# Designing a minibinder for a YqgE/AlgH family protein

The target is a YqgE/AlgH family protein from Verrucomicrobiales.

Target sequence: MQNSPDSPIHLEGQLLIADPSLREGIFNKSVILLAEHSGEQGAYGLILNHPTGQTVGDLLNSEEFSVLSHIPVHLGGPVGQEHLTFVAFWIDSTNPDPMQQLRFATRISAQDAITRTQQPGTLVRAFTGYSGWTEGQLENELRHQSWIPTLPSADLLAHRHEKNLWGELLRNISPYHQILAEAPDDIYSN

Starting binder: LKKIIKKMKKVAKKESNPKSNLKDAEELKKLFIEAGYKFDDESYKELVEFVKYLKEKYKEKNQ

Computed backbone of the complex, before any changes:
Amino acid sequence: MQNSPDSPIHLEGQLLIADPSLREGIFNKSVILLAEHSGEQGAYGLILNHPTGQTVGDLLNSEEFSVLSHIPVHLGGPVGQEHLTFVAFWIDSTNPDPMQQLRFATRISAQDAITRTQQPGTLVRAFTGYSGWTEGQLENELRHQSWIPTLPSADLLAHRHEKNLWGELLRNISPYHQILAEAPDDIYSN
Amino acid sequence: LKKIIKKMKKVAKKESNPKSNLKDAEELKKLFIEAGYKFDDESYKELVEFVKYLKEKYKEKNQ
Repeated sequence: MQNSPDSPIHLEGQLLIADPSLREGIFNKSVILLAEHSGEQGAYGLILNHPTGQTVGDLLNSEEFSVLSHIPVHLGGPVGQEHLTFVAFWIDSTNPDPMQQLRFATRISAQDAITRTQQPGTLVRAFTGYSGWTEGQLENELRHQSWIPTLPSADLLAHRHEKNLWGELLRNISPYHQILAEAPDDIYSN
Repeated sequence: LKKIIKKMKKVAKKESNPKSNLKDAEELKKLFIEAGYKFDDESYKELVEFVKYLKEKYKEKNQ
């Protein structure tokens, strides 16, 4: 995706696919749900595809939360990794605009998560940490093509796609991006 | 696939301007067609934009 100069960018609710050239650190091959995007005032996101290997049960050893105990915990980003948070996802298929069908509620309480996980068609995810951008930072990274925004689909939020999510989304962007994602890192260096 | 990756590396090192980007896209298109890809006006436009992307990323990573 190419951004025009001077165009406002507002991507709340979209996924940010880490560009294949972003090969370093926690964001390597990441897909981020951009949960809040306050124009140039900052942004808040959660990495969807980096499991910690733990479940909610490993972190909350309480009968009160036993309904949540099997939910896998993902690393949502580098900030605040000591805090466990929950997000509910669902699809409003009655919305005629496919760009608006994904709904989510972030930072819901554990009690709300218990209620929502029992509703048909709702996926509850658990995260430690989050991804944050300060004023102007995300816009600058988009201008430098560090992220490829794309619309979410319900298929891609299911746990069964987790390990392949990044590559599956890139194939939907273009066959060129898929080939580039499989190339060695030296395609971009001297 | 390896031919395409090699060509992408060569293209990335070239200067970016409208005429060279079109020329480089035509060269890549030939390799993609050999690999079984099909093109229409929209997918070719995407390939031209992808050539610009390759050159920009190479420039950002190198001085």

All structures and binding effects here are computed, and however plausible, they are not measurements.

## Around the target's Tyr176 and Ile179

What do M8R and L47I do, given that the binder's Met8 rests on the target's Ile179 and its Leu47 on Tyr176?

Prediction: Together they diminish binding, so the starting design remains the current lead. No reliable pose emerges. Added charge or altered branching may disturb these hydrophobic contacts.

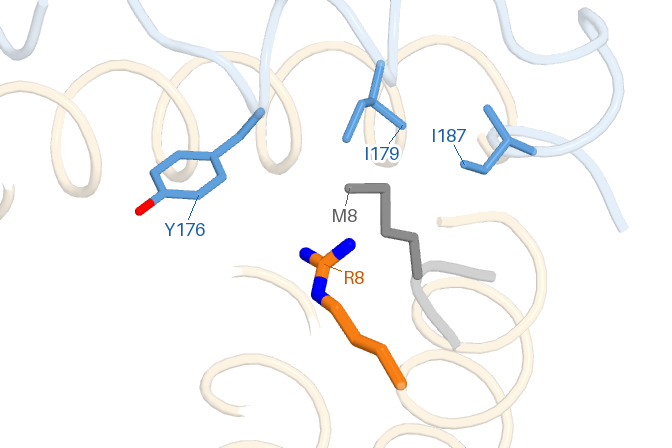
M8R overlaid on the earlier pose near Tyr176 and Ile179, with the old side chain gray, the new orange and target residues blue. In every panel, a dashed line is a polar contact in that particular model; a bond that most other predictions lack is treated as absent in the text.

How about Y37L, L47F and K61R? The binder's Tyr37 touches the target's Pro175 and Leu47 touches Tyr176, while Lys61 lies against Tyr188 and hydrogen-bonds to the Ser21 backbone.

Prediction: Binding is sharply diminished, and the variant's placement is uncertain. Both variants that replace Leu47 fare poorly, which may reflect a snug fit, but neither isolates it.

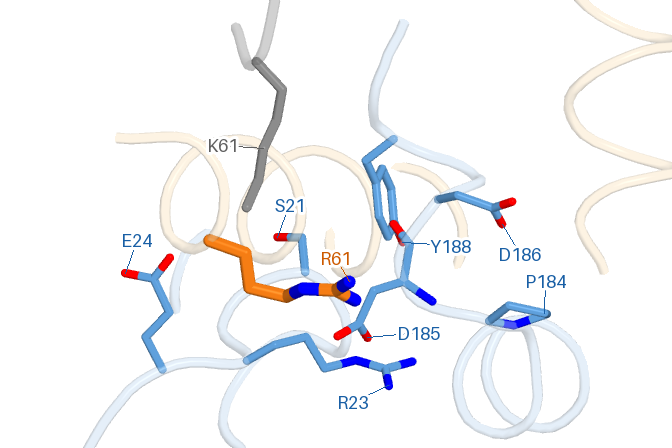
K61R overlaid on the earlier pose near the target's Ser21, Asp186 and Tyr188.

Does E46P matter, when Glu46 in the binder's third helix only grazes the target's Tyr176?

Prediction: Binding is essentially unchanged. Proline is just as peripheral and, although it often disrupts helices, seems tolerated here. The binder's Lys57 gains a hydrogen bond to the target's Ser21, while Glu56 loses one to Gln145.

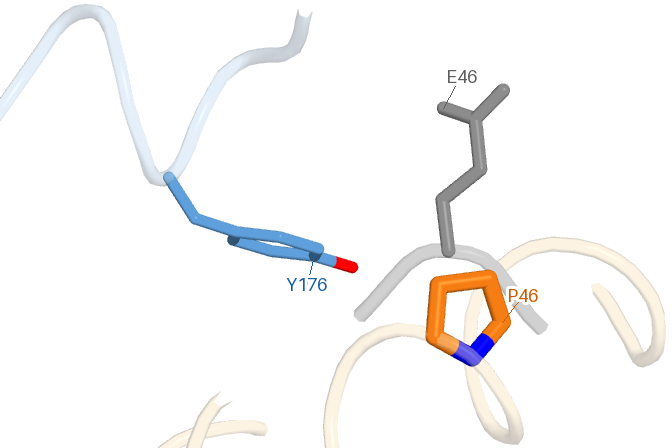
E46P beside the target's Tyr176.

## The binder's ends and the target's tail

What does L1I do at the binder's N-terminus, where Leu1 leans on the target's Ile179?

Prediction: It leaves binding about level. Isoleucine, similarly sized and hydrophobic, keeps the contact.

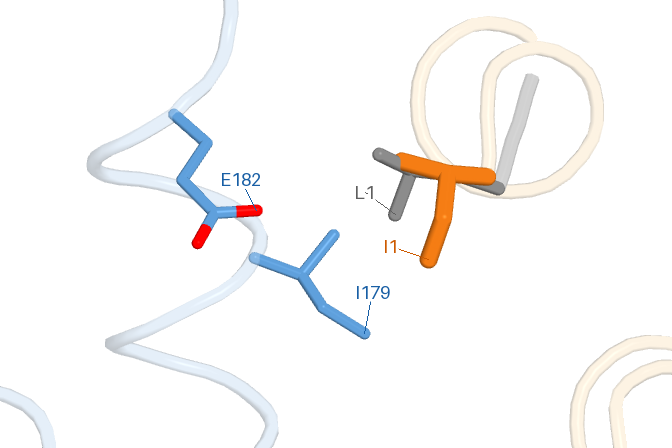
L1I near the target's Ile179 and Glu182.

What about K9Q, where the binder's Lys9 lies along the target's Ile187?

Prediction: Little changes. Glutamine also reaches Ile187, suggesting that this contact needs no positive charge.

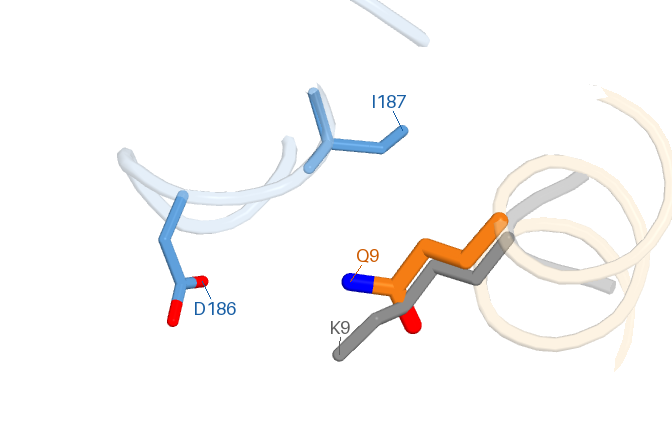
K9Q beside the target's Asp186 and Ile187.

And L1V, which shortens the binder side chain touching the target's Ile179?

Prediction: This diminishes binding and leaves no dependable pose. The contacts do not explain why valine differs from isoleucine.

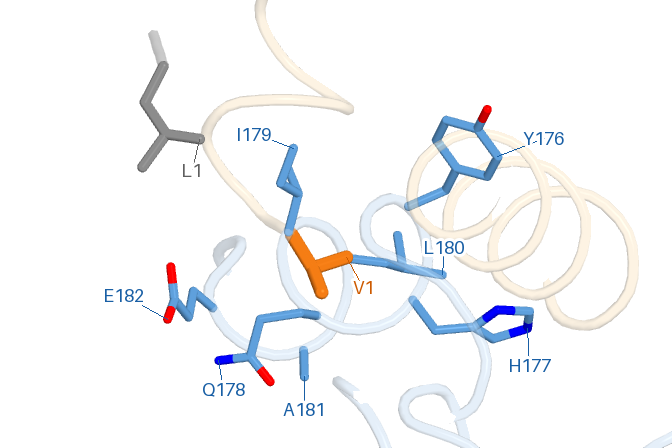
L1V overlaid on the earlier pose near the target's Ile179 and Glu182.

What follows from N62H, when the binder's Asn62 hydrogen-bonds to the backbone of the target's Tyr188?

Prediction: Binding holds steady. Histidine makes the same bond, so the two polar groups appear interchangeable. The bond from the binder's Lys57 to the target's Ser21 appears again.

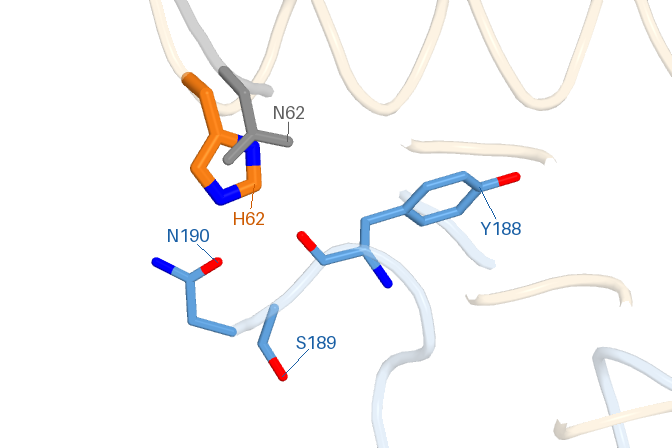
N62H near the target's Tyr188, Ser189 and Asn190.

How do K57N, Y58L and N62S fare together? All three original binder residues contact the target's Tyr188, and Lys57 also touches Gln145 and hydrogen-bonds to the backbones of His144 and Gln145.

Prediction: The trio diminishes binding, with no trustworthy pose. Asparagine may be too short to span lysine's partners, though the other substitutions could contribute.

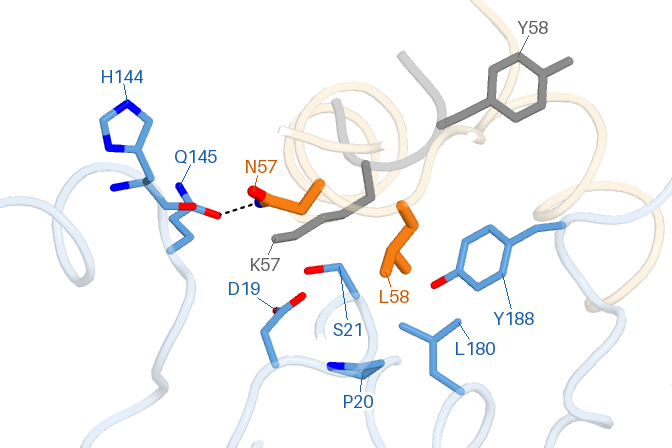
K57N and Y58L near the target's His144, Gln145 and Tyr188.

## The target's Tyr176 helix and His144

What happens with S43W, where the binder's Ser43 hydrogen-bonds through its backbone to the target's Tyr176?

Prediction: Tryptophan diminishes binding, and the complex cannot be placed with confidence. Its rigid double ring may crowd Tyr176.

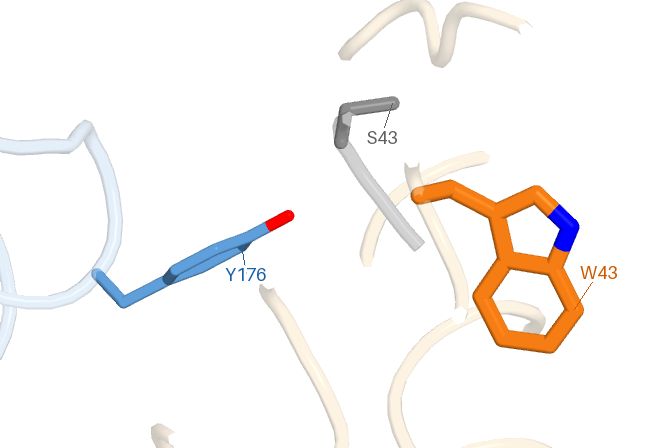
S43W overlaid on the earlier pose beside the target's Tyr176.

What comes of I4W, M8Y and E60T? The binder's Ile4 and Met8 both touch the target's Ile179, and Glu60 touches His144.

Prediction: Binding stays much the same. Trp4 retains Ile179, while Tyr8 hydrogen-bonds to the Tyr176 backbone and meets Tyr176, Ile179, Leu180 and Ile187. Thr60 has no stable partner, and the binder's Phe32 loses Ile179. Gains and losses may cancel.

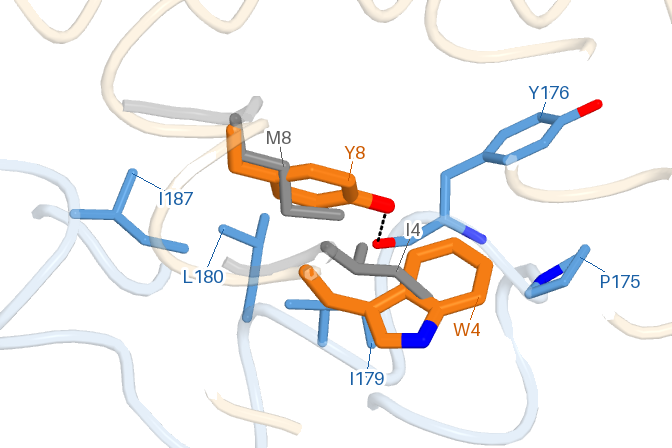
M8Y and I4W near the target's Tyr176, Ile179 and Leu180.

Does E60D, shortening the binder side chain on the target's His144, make a difference?

Prediction: There is no appreciable change. Aspartate keeps the charge and still reaches His144, so glutamate's extra length seems dispensable. None of the substitutions so far is carried forward.

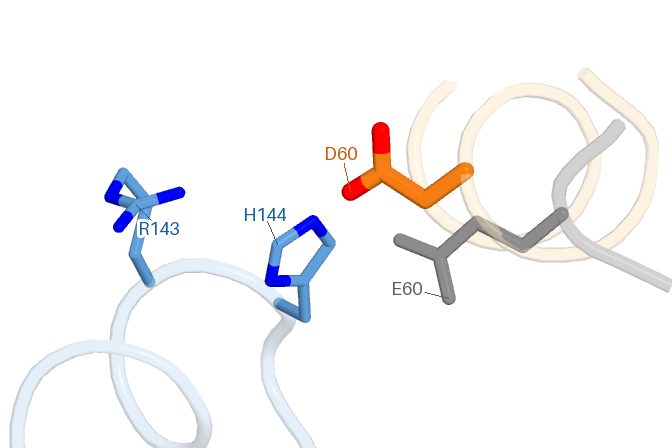
E60D beside the target's Arg143 and His144.

What about F32L with S43M? The binder's Phe32 contacts the target's Tyr176 and Ile179, and Ser43 has its backbone bond to Tyr176.

Prediction: The pair boosts binding and becomes the current lead. Leu32 touches only Tyr176, while Met43 keeps the backbone bond and adds side-chain contact with that ring. Flexible methionine may fit where tryptophan does not, but the credit cannot be divided between these substitutions.

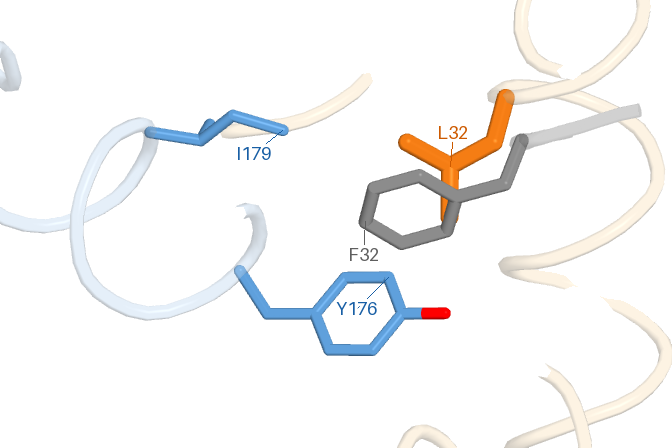
F32L near the target's Tyr176 and Ile179.

How does L1S fare, putting a small polar residue where the binder's Leu1 meets the target's Ile179?

Prediction: Binding gets a boost, and Ser1 joins the current lead. Serine makes no lasting target contact, so leucine's contact appears unnecessary. Serine may suit an exposed helix start better than leucine, isoleucine or valine, although those were compared in an earlier background.

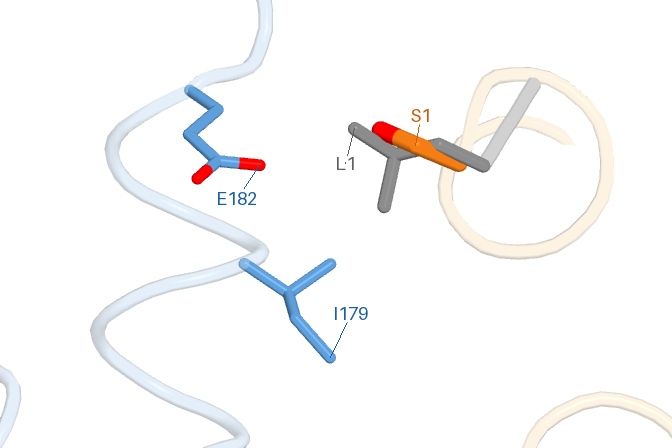
L1S near the target's Ile179 and Glu182.

## Around the target's Asp19, Gln145 and Tyr188

What do L32K, K57S and K61H do? The binder's Leu32 touches the target's Tyr176. Lys57 now forms a salt bridge with Asp19 and hydrogen bonds to Ser21 and the His144 and Gln145 backbones. Lys61 pairs with Asp186 and bonds to the Ser21 backbone, and both lysines lie against Tyr188.

Prediction: They greatly diminish binding, leaving no credible pose. Serine is unlikely to reproduce Lys57's network, and Lys32 brings charge to a hydrophobic contact. Their separate costs are unknown.

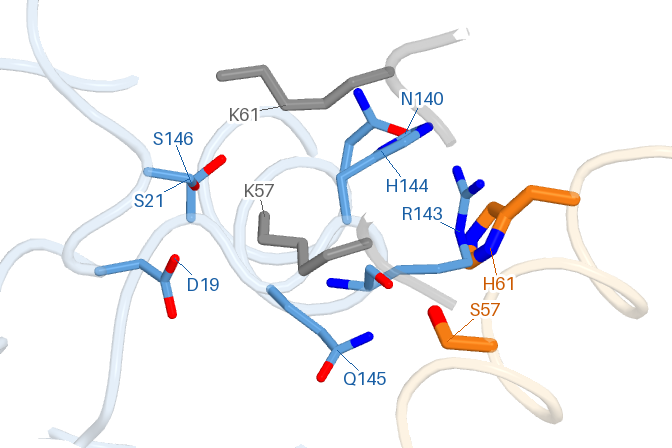
K57S and K61H overlaid on the earlier pose near the target's Asp19, Ser21, His144 and Gln145.

What about Y53F, L54F and E60R? The binder's Tyr53 hydrogen-bonds to the target's Asp19 and contacts His177 and Leu180, Leu54 meets Leu180 and Tyr188, and Glu60 touches His144.

Prediction: Binding is again heavily diminished, and the pose is unresolved. Phe53 lacks the hydroxyl for Asp19, Phe54 adds bulk, and Arg60 reverses a charge. Any of these could be responsible.

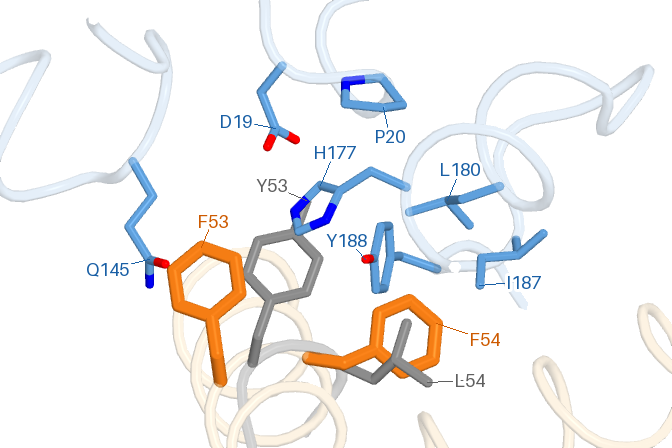
Y53F and L54F overlaid on the earlier pose near the target's Asp19, Leu180 and Tyr188.

What results from I5W, E60L and K61L? The binder's Ile5 touches the target's Ala183, Glu60 touches His144, and Lys61 engages Ser21, Asp186 and Tyr188.

Prediction: The combination boosts binding, and all three enter the current lead. Trp5 spreads across Ile179, Glu182, Ala183 and Pro184 and hydrogen-bonds to the Ile179 backbone. Leu60 contacts His144 and Gln145, while Leu61 keeps only Tyr188. Broader nonpolar contact may outweigh the polar bonds lost at binder positions 56, 58, 61 and 62, but no substitution is tested alone.

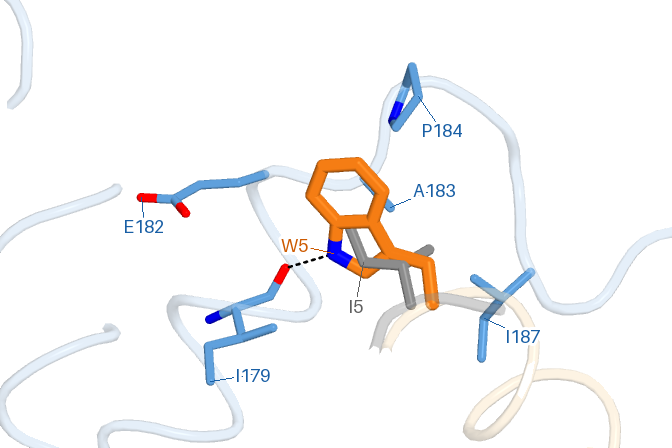
I5W beside the target's Ile179, Glu182, Ala183 and Pro184.

## The target's Ile187 and Tyr188

What does Y58S do, removing a binder ring that rests on the target's Tyr188?

Prediction: It boosts binding and is carried forward. Serine still touches Tyr188, and the binder's Lys57 gains contact with Gln145 while losing its Asp19 salt bridge. A smaller neighbour may let Tyr188 settle more comfortably, though the contacts do not establish this.

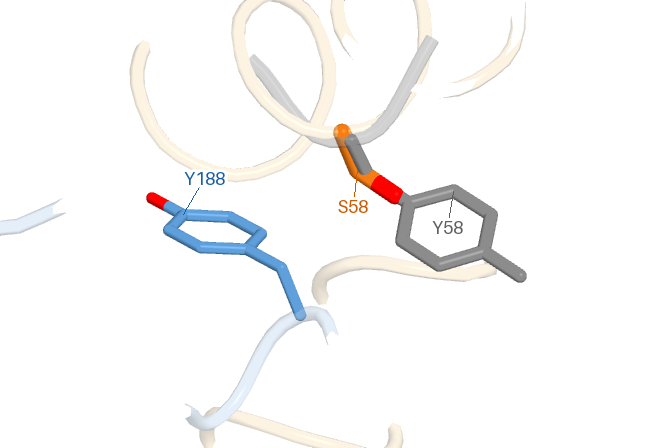
Y58S beside the target's Tyr188.

And K9L, making the binder side chain on the target's Ile187 wholly nonpolar?

Prediction: Binding is strongly diminished, so Lys9 stays. Leucine reaches both Ile187 and Tyr188, and Lys57 regains its salt bridge. However, the binder's Ala12 loses Tyr188, and its Tyr53 and Leu54 lose Leu180. Branched leucine may shift the target's tail and loosen central packing, whereas unbranched glutamine was tolerated earlier.

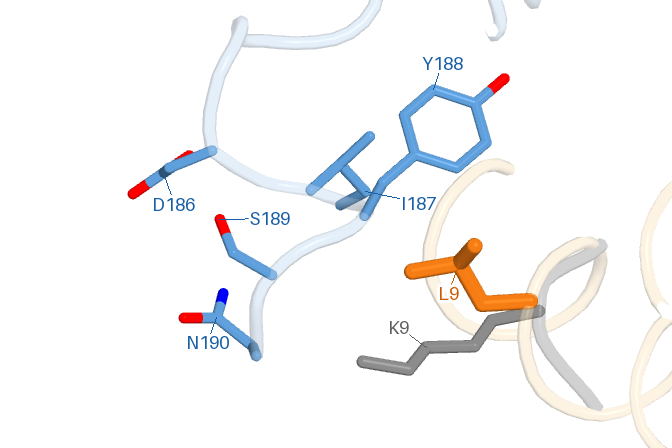
K9L near the target's Ile187 and Tyr188.

## What this target favors

The best design carries L1S, I5W, F32L, S43M, Y58S, E60L and K61L. It is predicted to bind far better than the starting design, with a confidently modelled interface.

Final binder: SKKIWKKMKKVAKKESNPKSNLKDAEELKKLLIEAGYKFDDEMYKELVEFVKYLKEKSKLLNQ

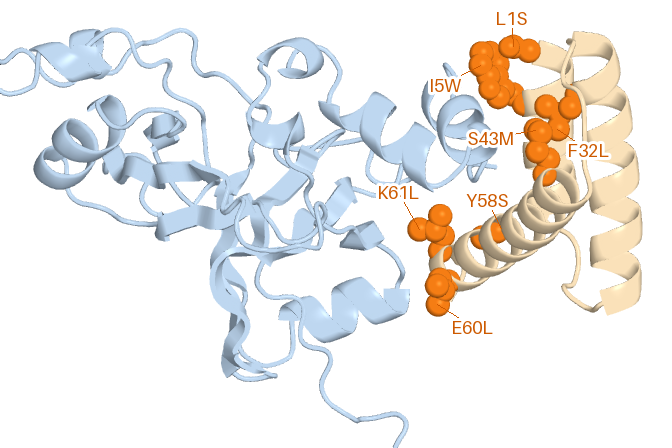
The final complex, with the target pale blue, the binder pale orange and the substituted side chains as orange spheres.

The predictions favor hydrophobic cover for the target's Tyr176, Ile179 and Leu180. The binder's Leu32, Phe39, Met43, Leu47 and Phe50 surround Tyr176. Trp5, Met8 and Tyr37 cover Ile179, and Met8, Phe50, Tyr53 and Leu54 meet Leu180.

Around the target's Tyr188, they favor small binder residues at 12 and 58 and leucines at 54 and 61, with Leu60 nearby on His144 and Gln145. Polar anchoring comes from Tyr53's bond to Asp19 and Lys57's long reach to Ser21, His144 and Gln145. Both look worth keeping, although each was replaced only alongside other substitutions.

Binder position 9 appears to suit a long, unbranched side chain with a polar tip, and position 1 a serine that needs no target contact. The predictions argue against valine at 1, leucine at 9 and tryptophan at 43, and more tentatively against shortening Lys57 or adding charge at 8 or 32. An extra contact is a poor trade if it comes at the expense of packing on the target's Leu180.